Student: A phenylalanine stands out in this site, at the end of a helix and just ahead of a loop rich in histidine and arginine. It belongs to our target, a probable chorismate pyruvate-lyase from Oceanospirillum.

The target sequence is MPNQTLPNAQWYDWLMDPSSLTRRLQQASNGHFQVELLNQAIVKPALNEAALLGLHSQAYALVRQVCLRGHDQPWVFARTVIPLSTLAAGNRYLLKLGNRSLGSVLFRHAHTHRAPIEITYDRRRQEGFQATSIGATLPHFWWGRRSVFQIKHAPLLVSEFFLDDFQRSLALPTETPLASNHSPSLFVAQ

The starting minibinder, 88 residues long, is EIRLEGGYRVTKIRPDGWLVVIKDGEEPIQEVAPEPEGEDDAEVEALEEEQARSDNEEADRILAELQRLGLSPEEPRALYRRLMRALQ

Structure prediction before any mutation:
């Protein structure tokens, strides 16, 4: 029943880094970095996203999807879900963000809060793949992370999916997912 | 719960299969440390400032109209609050 794929230490270093991913990617690409807006629309988010944000299942949100590129290669697919109530809380300028980094919003002021980081492995790389719960088709990735931020006391969800070119450029491990009977391989004995 | 290297642990598995990870000794909800991002910082600040200026101008117009009509922000409270929320 529990089917757990766990990252190794090199992936944890990226997945659990609380600092700006955009700034870290600029450093890792030696400054050859860009943000590319793929699309932005006011739509209903996926049901799991709405649940994380405390939204009614029929609520609308601004959904922003970008590609973060290092050395002109797609490194990270990022999806941000901003409830309309969050926009109404003094954040309407986010509609005009364009190709500018969301990190300039999230890391600009004190009093922004972040819920615990959540991580996932691309289940399509596992045998017996089942359909994902996210409404939009995701590109193939290795690991993803997400967290809810509170800005001006209103939430938004940021999900970041690390792509093949990122894995190859940084030479990160490609360990095969383990069956549930191998899930506790990272146990720390007391 | 699953303990991980580096003092991390998985505290919850979401229904959609995502793992909630927390570092030992840290509060679950963290205040984000401000840090400079680069060239976009000034442009984002300018966008936020323009929104604030535009919102203030509209609020001023509504307050002036209320004063012209002989209405105060304290009376009628419900109408005033509905108008101010519409400005957001």
């Amino acid at each position: 029943m529990p089917n757990q794929t766990l990252p190794n230490a090199q992936w944890y270093d990226w997945l659990m880094d609380p600092s700006s991913l955009t700034r870290r990617l600029q450093q890792a690409s030696n400054g050859h970095f860009q943000v590319e807006l793929l699309n932005q629309a006011i739509v209903k988010p996926a049901l799991n996203e709405a649940a994380l944000l405390g939204l009614h299942s029929q609520a609308y949100a601004l959904v922003r999807q970008v590609c973060l590129r290092g050395h002109d290669q797609p490194w990270v697919f990022a999806r941000t879900v901003i409830p309309l109530s969050t926009l109404a809380a003094g954040n309407r300028y986010l509609l005009k963000l364009g190709n500018r980094s969301l990190g300039s919003v999230l890391f600009r002021h004190a009093h922004t809060h972040r819920a615990p980081i959540e991580i996932t492995y691309d289940r399509r790389r596992q045998e017996g793949f089942q359909a994902t719960s996210i409404g939009a088709t995701l590109p193939h990735f290795w690991w993803g992370r997400r967290s809810v931020f509170q800005i001006k006391h209103a939430p938004l969800l940021v999900s970041e999916f690390f792509l093949d070119d990122f894995q190859r450029s940084l030479a990160l491990p490609t360990e095969t997912p383990l069956a549930s009977n191998h899930s506790p391989s990272l146990f720390v004995a007391q | 719960e699953i303990r991980l290297e580096g003092g991390y642990r998985v505290t919850k598995i979401r229904p959609d299969g995502w793992l909630v990870v927390i570092k030992d000794g840290e509060e679950p909800i963290q205040e984000v440390a401000p840090e400079p991002e680069g060239e976009d910082d000034a442009e984002v600040e300018a966008l936020e400032e323009e929104q604030a200026r535009s919102d203030n101008e509209e609020a001023d117009r509504i307050l002036a109209e209320l004063q012209r009509l002989g209405l105060s922000p304290e009376e009628p409270r419900a109408l005033y609050r509905r108008l101010m929320r519409a400005l957001q």

How should I read the comparisons?

Tutor: Every structure and binding effect here is a model prediction, and experiments might show otherwise. Each design makes one swap in the binder and is compared with the running best, initially the starting sequence.

Student: Is P34L, in a binder loop, something I'd regret ordering?

Tutor: Not really; predicted binding is about unchanged. Proline rests against the target's H109 and A110, while leucine shifts toward R108 and keeps H109. Elsewhere, binder D41 meets R108 and binder E48 hydrogen-bonds to H109. The rearrangement brings no net gain, so proline stays.

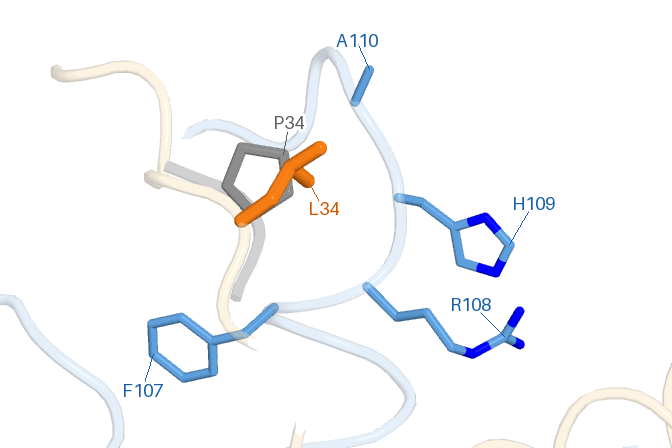
P34L beside target residues F107, R108, H109 and A110, with the old side chain gray, the new one orange and the target blue. Each close-up shows one of several predicted models, with close polar atoms joined by dashes; some don't hold up in repeat predictions, and the text doesn't count them.

Student: If you tried I22V in the third strand, what would you anticipate?

Tutor: Essentially no change in predicted binding. Valine is a carbon smaller than isoleucine but still reaches the target's P116, so that carbon seems dispensable. The swap isn't kept.

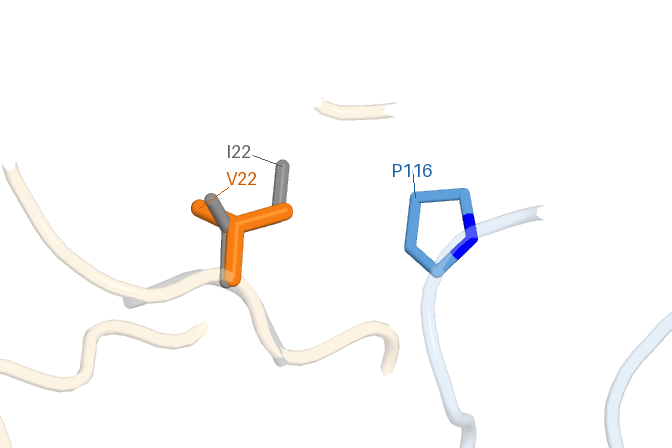
I22V beside the target's P116.

Student: Sort W18A, on the same strand: stronger binder, weaker binder, or no change?

Tutor: No change is predicted. Tryptophan covers the target's E118, I119, T120, G144, R145, R146 and F161, whereas alanine only grazes E118, I119, R146 and L186. The contacts don't explain why losing so much costs so little. W18 remains.

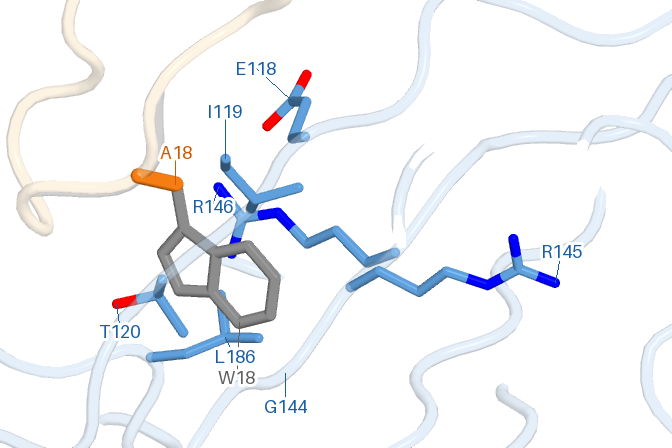
W18A with target residues E118 to T120, G144 to R146, and L186.

Student: Would I regret E5A, in the first strand?

Tutor: Not really; modelled binding holds level. Glutamate only brushes the target's A9, and alanine has no lasting contact, so there seems little to lose. E5 stays.

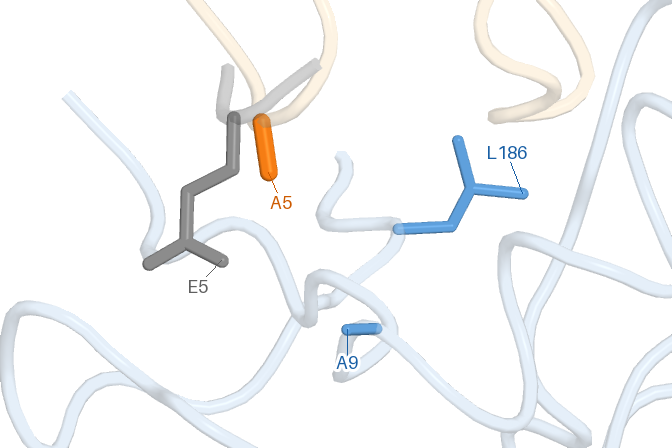
E5A near the target's A9 and L186.

Student: What would you anticipate from E35L, in the loop before the first helix?

Tutor: A predicted decline. Glutamate forms a salt bridge with the target's R23, hydrogen-bonds to the backbone of S20 and lies against F107, your phenylalanine. Leucine keeps only the main-chain hydrogen bond to F107, and a new contact between binder V44 and target Y93 doesn't compensate. The likely cause is that leucine can neither pair with arginine's charge nor accept a hydrogen bond through its side chain. We keep E35.

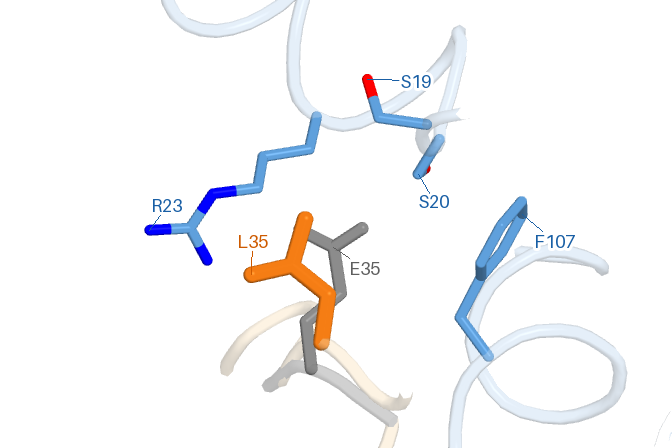
E35L among the target's S19, S20, R23 and F107.

Student: Which bin takes E31I, earlier in that loop?

Tutor: No change, by prediction. Glutamate hydrogen-bonds to the backbone of target H111 and leans on H111 and H113. Isoleucine retains only H113, and binder V32 loses its own contact with that histidine. Apparently this glutamate matters less than E35, though the swap earns no place.

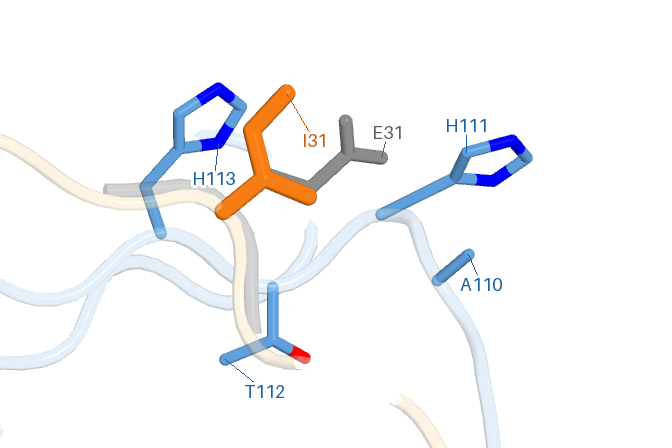
E31I along the target's A110, H111, T112 and H113.

Student: Would ordering R3I, in the first strand, be a mistake?

Tutor: Not really; expected binding is much the same. Arginine skims F187, V188 and Q190 in the target's tail, and isoleucine finds no steady partner. Binder E5 picks up a hydrogen bond to the backbone of target A9, without evident benefit. R3 stays.

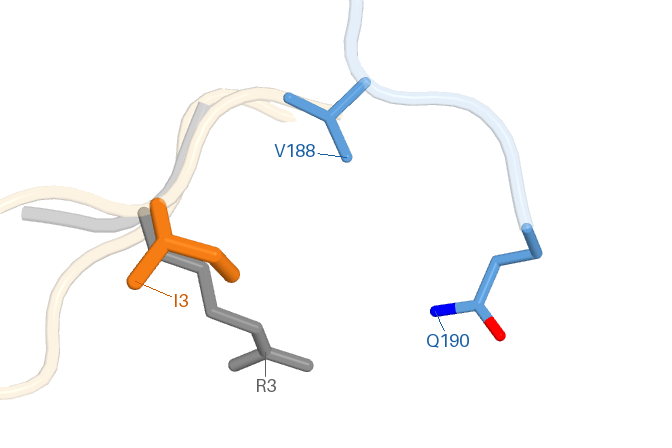
R3I near the target's V188 and Q190.

Student: What do you expect from I22L?

Tutor: Essentially the same computed binding. Leucine meets the target's P116 as isoleucine and valine do, suggesting that the branching of this hydrophobic side chain hardly matters. Binder E5 also gains hydrogen bonds to target Y12, but the running best stands.

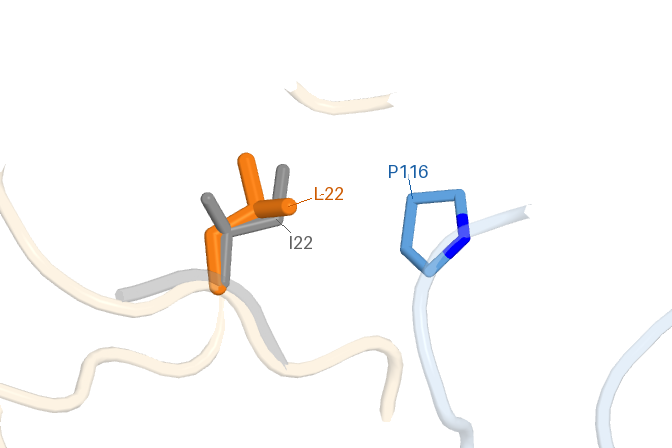
I22L against the target's P116.

Student: Stronger, weaker or unchanged for E1F, at the binder's tip?

Tutor: Unchanged in the prediction. Glutamate has no consistent contact, while phenylalanine settles against the target's A189. A small contact between chain ends, which are often mobile, may be worth little. It isn't carried forward.

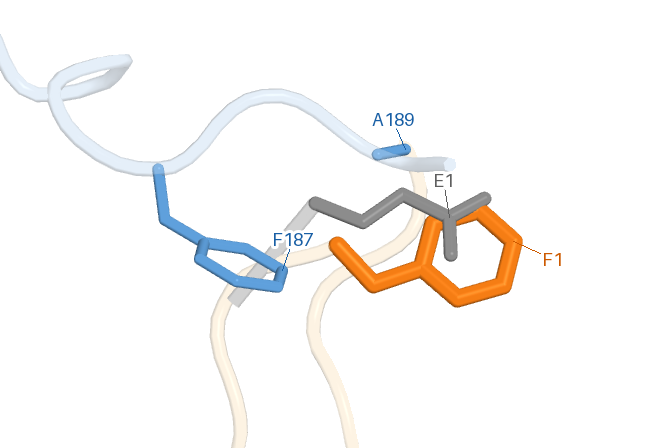
E1F near the target's F187 and A189.

Student: Is I2M, starting the first strand, one I'd regret?

Tutor: Not really; predicted binding barely moves. Isoleucine grazes the target's L6, and the longer, flexible methionine rests on Q4. Binder E35 also moves against target S20. Neither adds up to an advantage, so we still have the starting sequence.

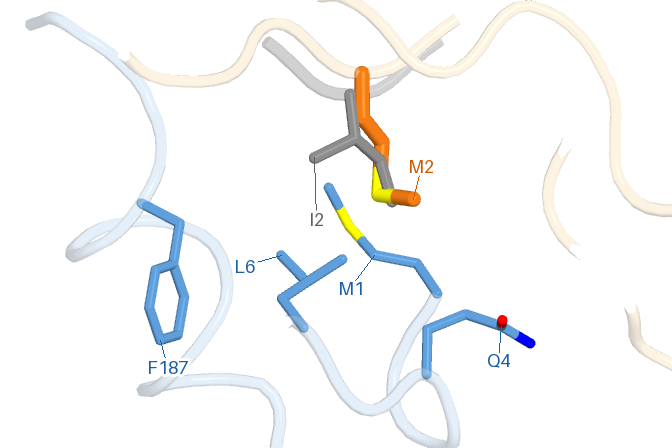
I2M with the target's M1, Q4, L6 and F187.

Student: If you tried Q51D in the first helix, what would you anticipate?

Tutor: An improvement in predicted binding. Glutamine hydrogen-bonds to the backbone of target G90, R92 and Y93. Aspartate gives up those bonds but stays against R92 and Y93, and its negative charge forms a salt bridge with R92.

Other contacts shift too. Binder D60 replaces D55 as a further salt-bridge partner for R92, binder L63 meets target L87 and R92, and binder D41 loses its main-chain hydrogen bond to target S104. Charge pairing and closer packing around the arginine plausibly explain the gain. This design becomes the running best.

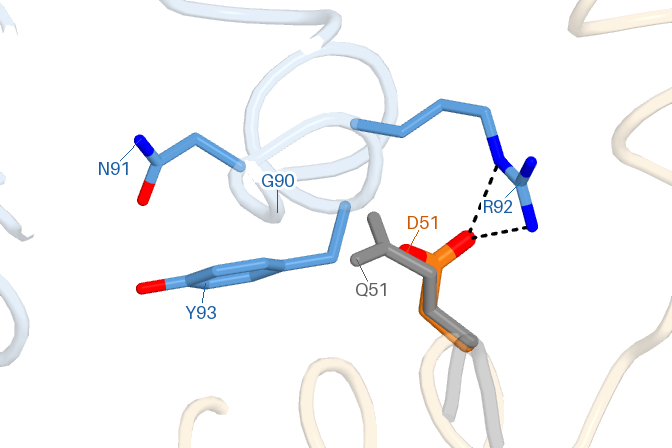
Q51D beside the target's G90, N91, R92 and Y93.

Student: Where would you sort E45A, in the same helix?

Tutor: Under no predicted change. Glutamate and alanine both just brush the target's R108, so the charge seems to do little here. Binder I2 gains contact with target L186, and binder E37 with target T22, but we stay with Q51D alone.

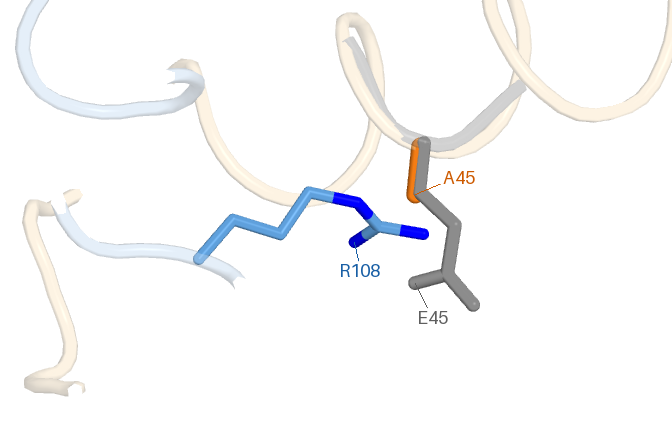
E45A near the target's R108.

Student: Would I regret Q67L, in the second helix?

Tutor: No, it is predicted to improve binding. Glutamine lies against the target's L84, and leucine reaches both L84 and S85. A nonpolar side chain probably suits that neighboring leucine better than an amide does.

The surrounding fit adjusts as well. Binder L66 joins in at L84, and binder A59 meets target R92. Binder L69 trades target Y60 for H56, while binder L71 loses target Q58. Q67L joins Q51D in the running best.

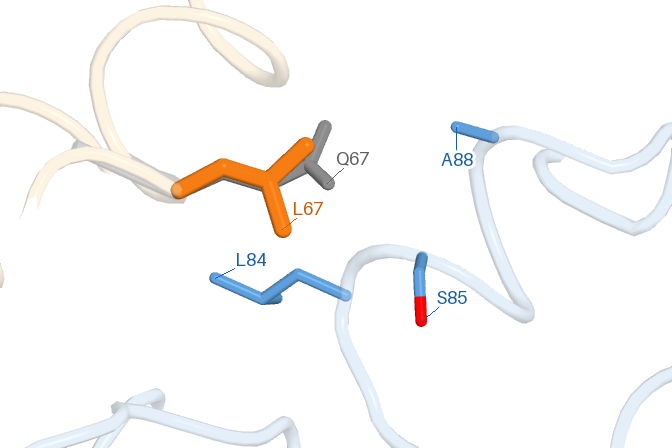
Q67L with the target's L84, S85 and A88.

Student: What would you anticipate from E5D, back in the first strand?

Tutor: Essentially no change in modelled binding. Glutamate now lightly touches the target's T5 and Y12. The shorter aspartate keeps the charge and hydrogen-bonds to Y12 through its main chain, with no clear benefit. It isn't kept.

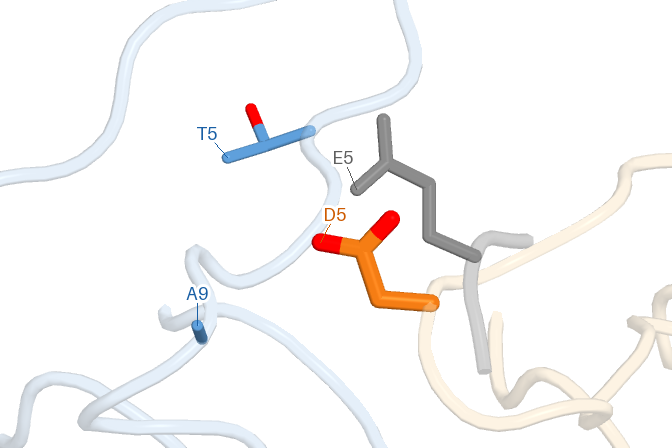
E5D near the target's T5 and A9.

Student: And which bin for E5P?

Tutor: No change is the prediction. Glutamate's faint contacts with target T5 and Y12 become a faint one with Y12 alone. Proline lacks a backbone NH and often disturbs strands, yet it fares like alanine and aspartate, suggesting this position contributes little to binding. E5 remains.

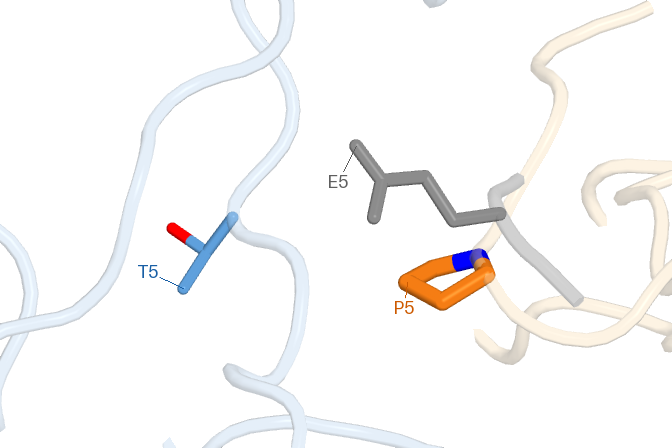
E5P near the target's T5.

Student: With Q51D and Q67L in place, would I regret W18A?

Tutor: Not really; predicted binding again stays about level. The tryptophan's broad contact with target E118 to T120, G144 to R146, and F161 shrinks to light touches on E118, I119 and R146. Perhaps the main-chain hydrogen bonds from binder L19 and V21 to target I119 and I117 suffice to hold the strand, but no design tests that. W18 stays.

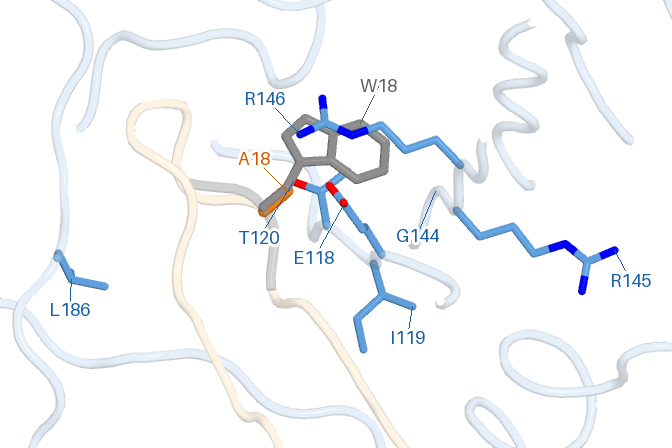
W18A on the updated binder, with target residues E118 to T120, G144 to R146, and L186.

Student: So which design is best overall?

Tutor: The one carrying Q51D and Q67L. It is predicted to bind far better than the start, and its modelled interface is a confident one.

Its sequence is EIRLEGGYRVTKIRPDGWLVVIKDGEEPIQEVAPEPEGEDDAEVEALEEEDARSDNEEADRILAELLRLGLSPEEPRALYRRLMRALQ

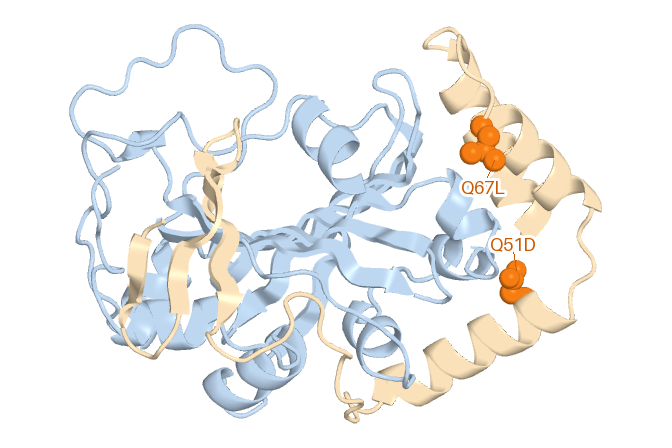
The whole final complex, with the target pale blue, the binder pale orange and the side chains changed from the start as orange spheres.

Student: What does this target want from a binder?

Tutor: The predictions favor acidic side chains placed against particular target arginines: glutamate at binder position 35 for R23 and the S20 backbone, and aspartate at 51 for R92. They also favor leucine at binder position 67, against the target's nonpolar L84.

The modelled interface further includes strand pairing with target I117 and I119, binder V32 against target F107 and F149, and binder L47 against target Y93. Later binder helices add L63, L66, Y80, L83, M84 and L87 along the target's I42, L84, L87 and L95. None of those binder residues is swapped, so their individual worth is unknown.

Binder position 22 accepts valine, leucine or isoleucine, and the swaps at 1, 2, 3, 5, 18, 31, 34 and 45 make little predicted difference, so even a broad contact like the tryptophan's need not be essential. What the predictions advise against is trading the carboxylate at 35 for a hydrophobic side chain like leucine, or returning to glutamine at 51 or 67.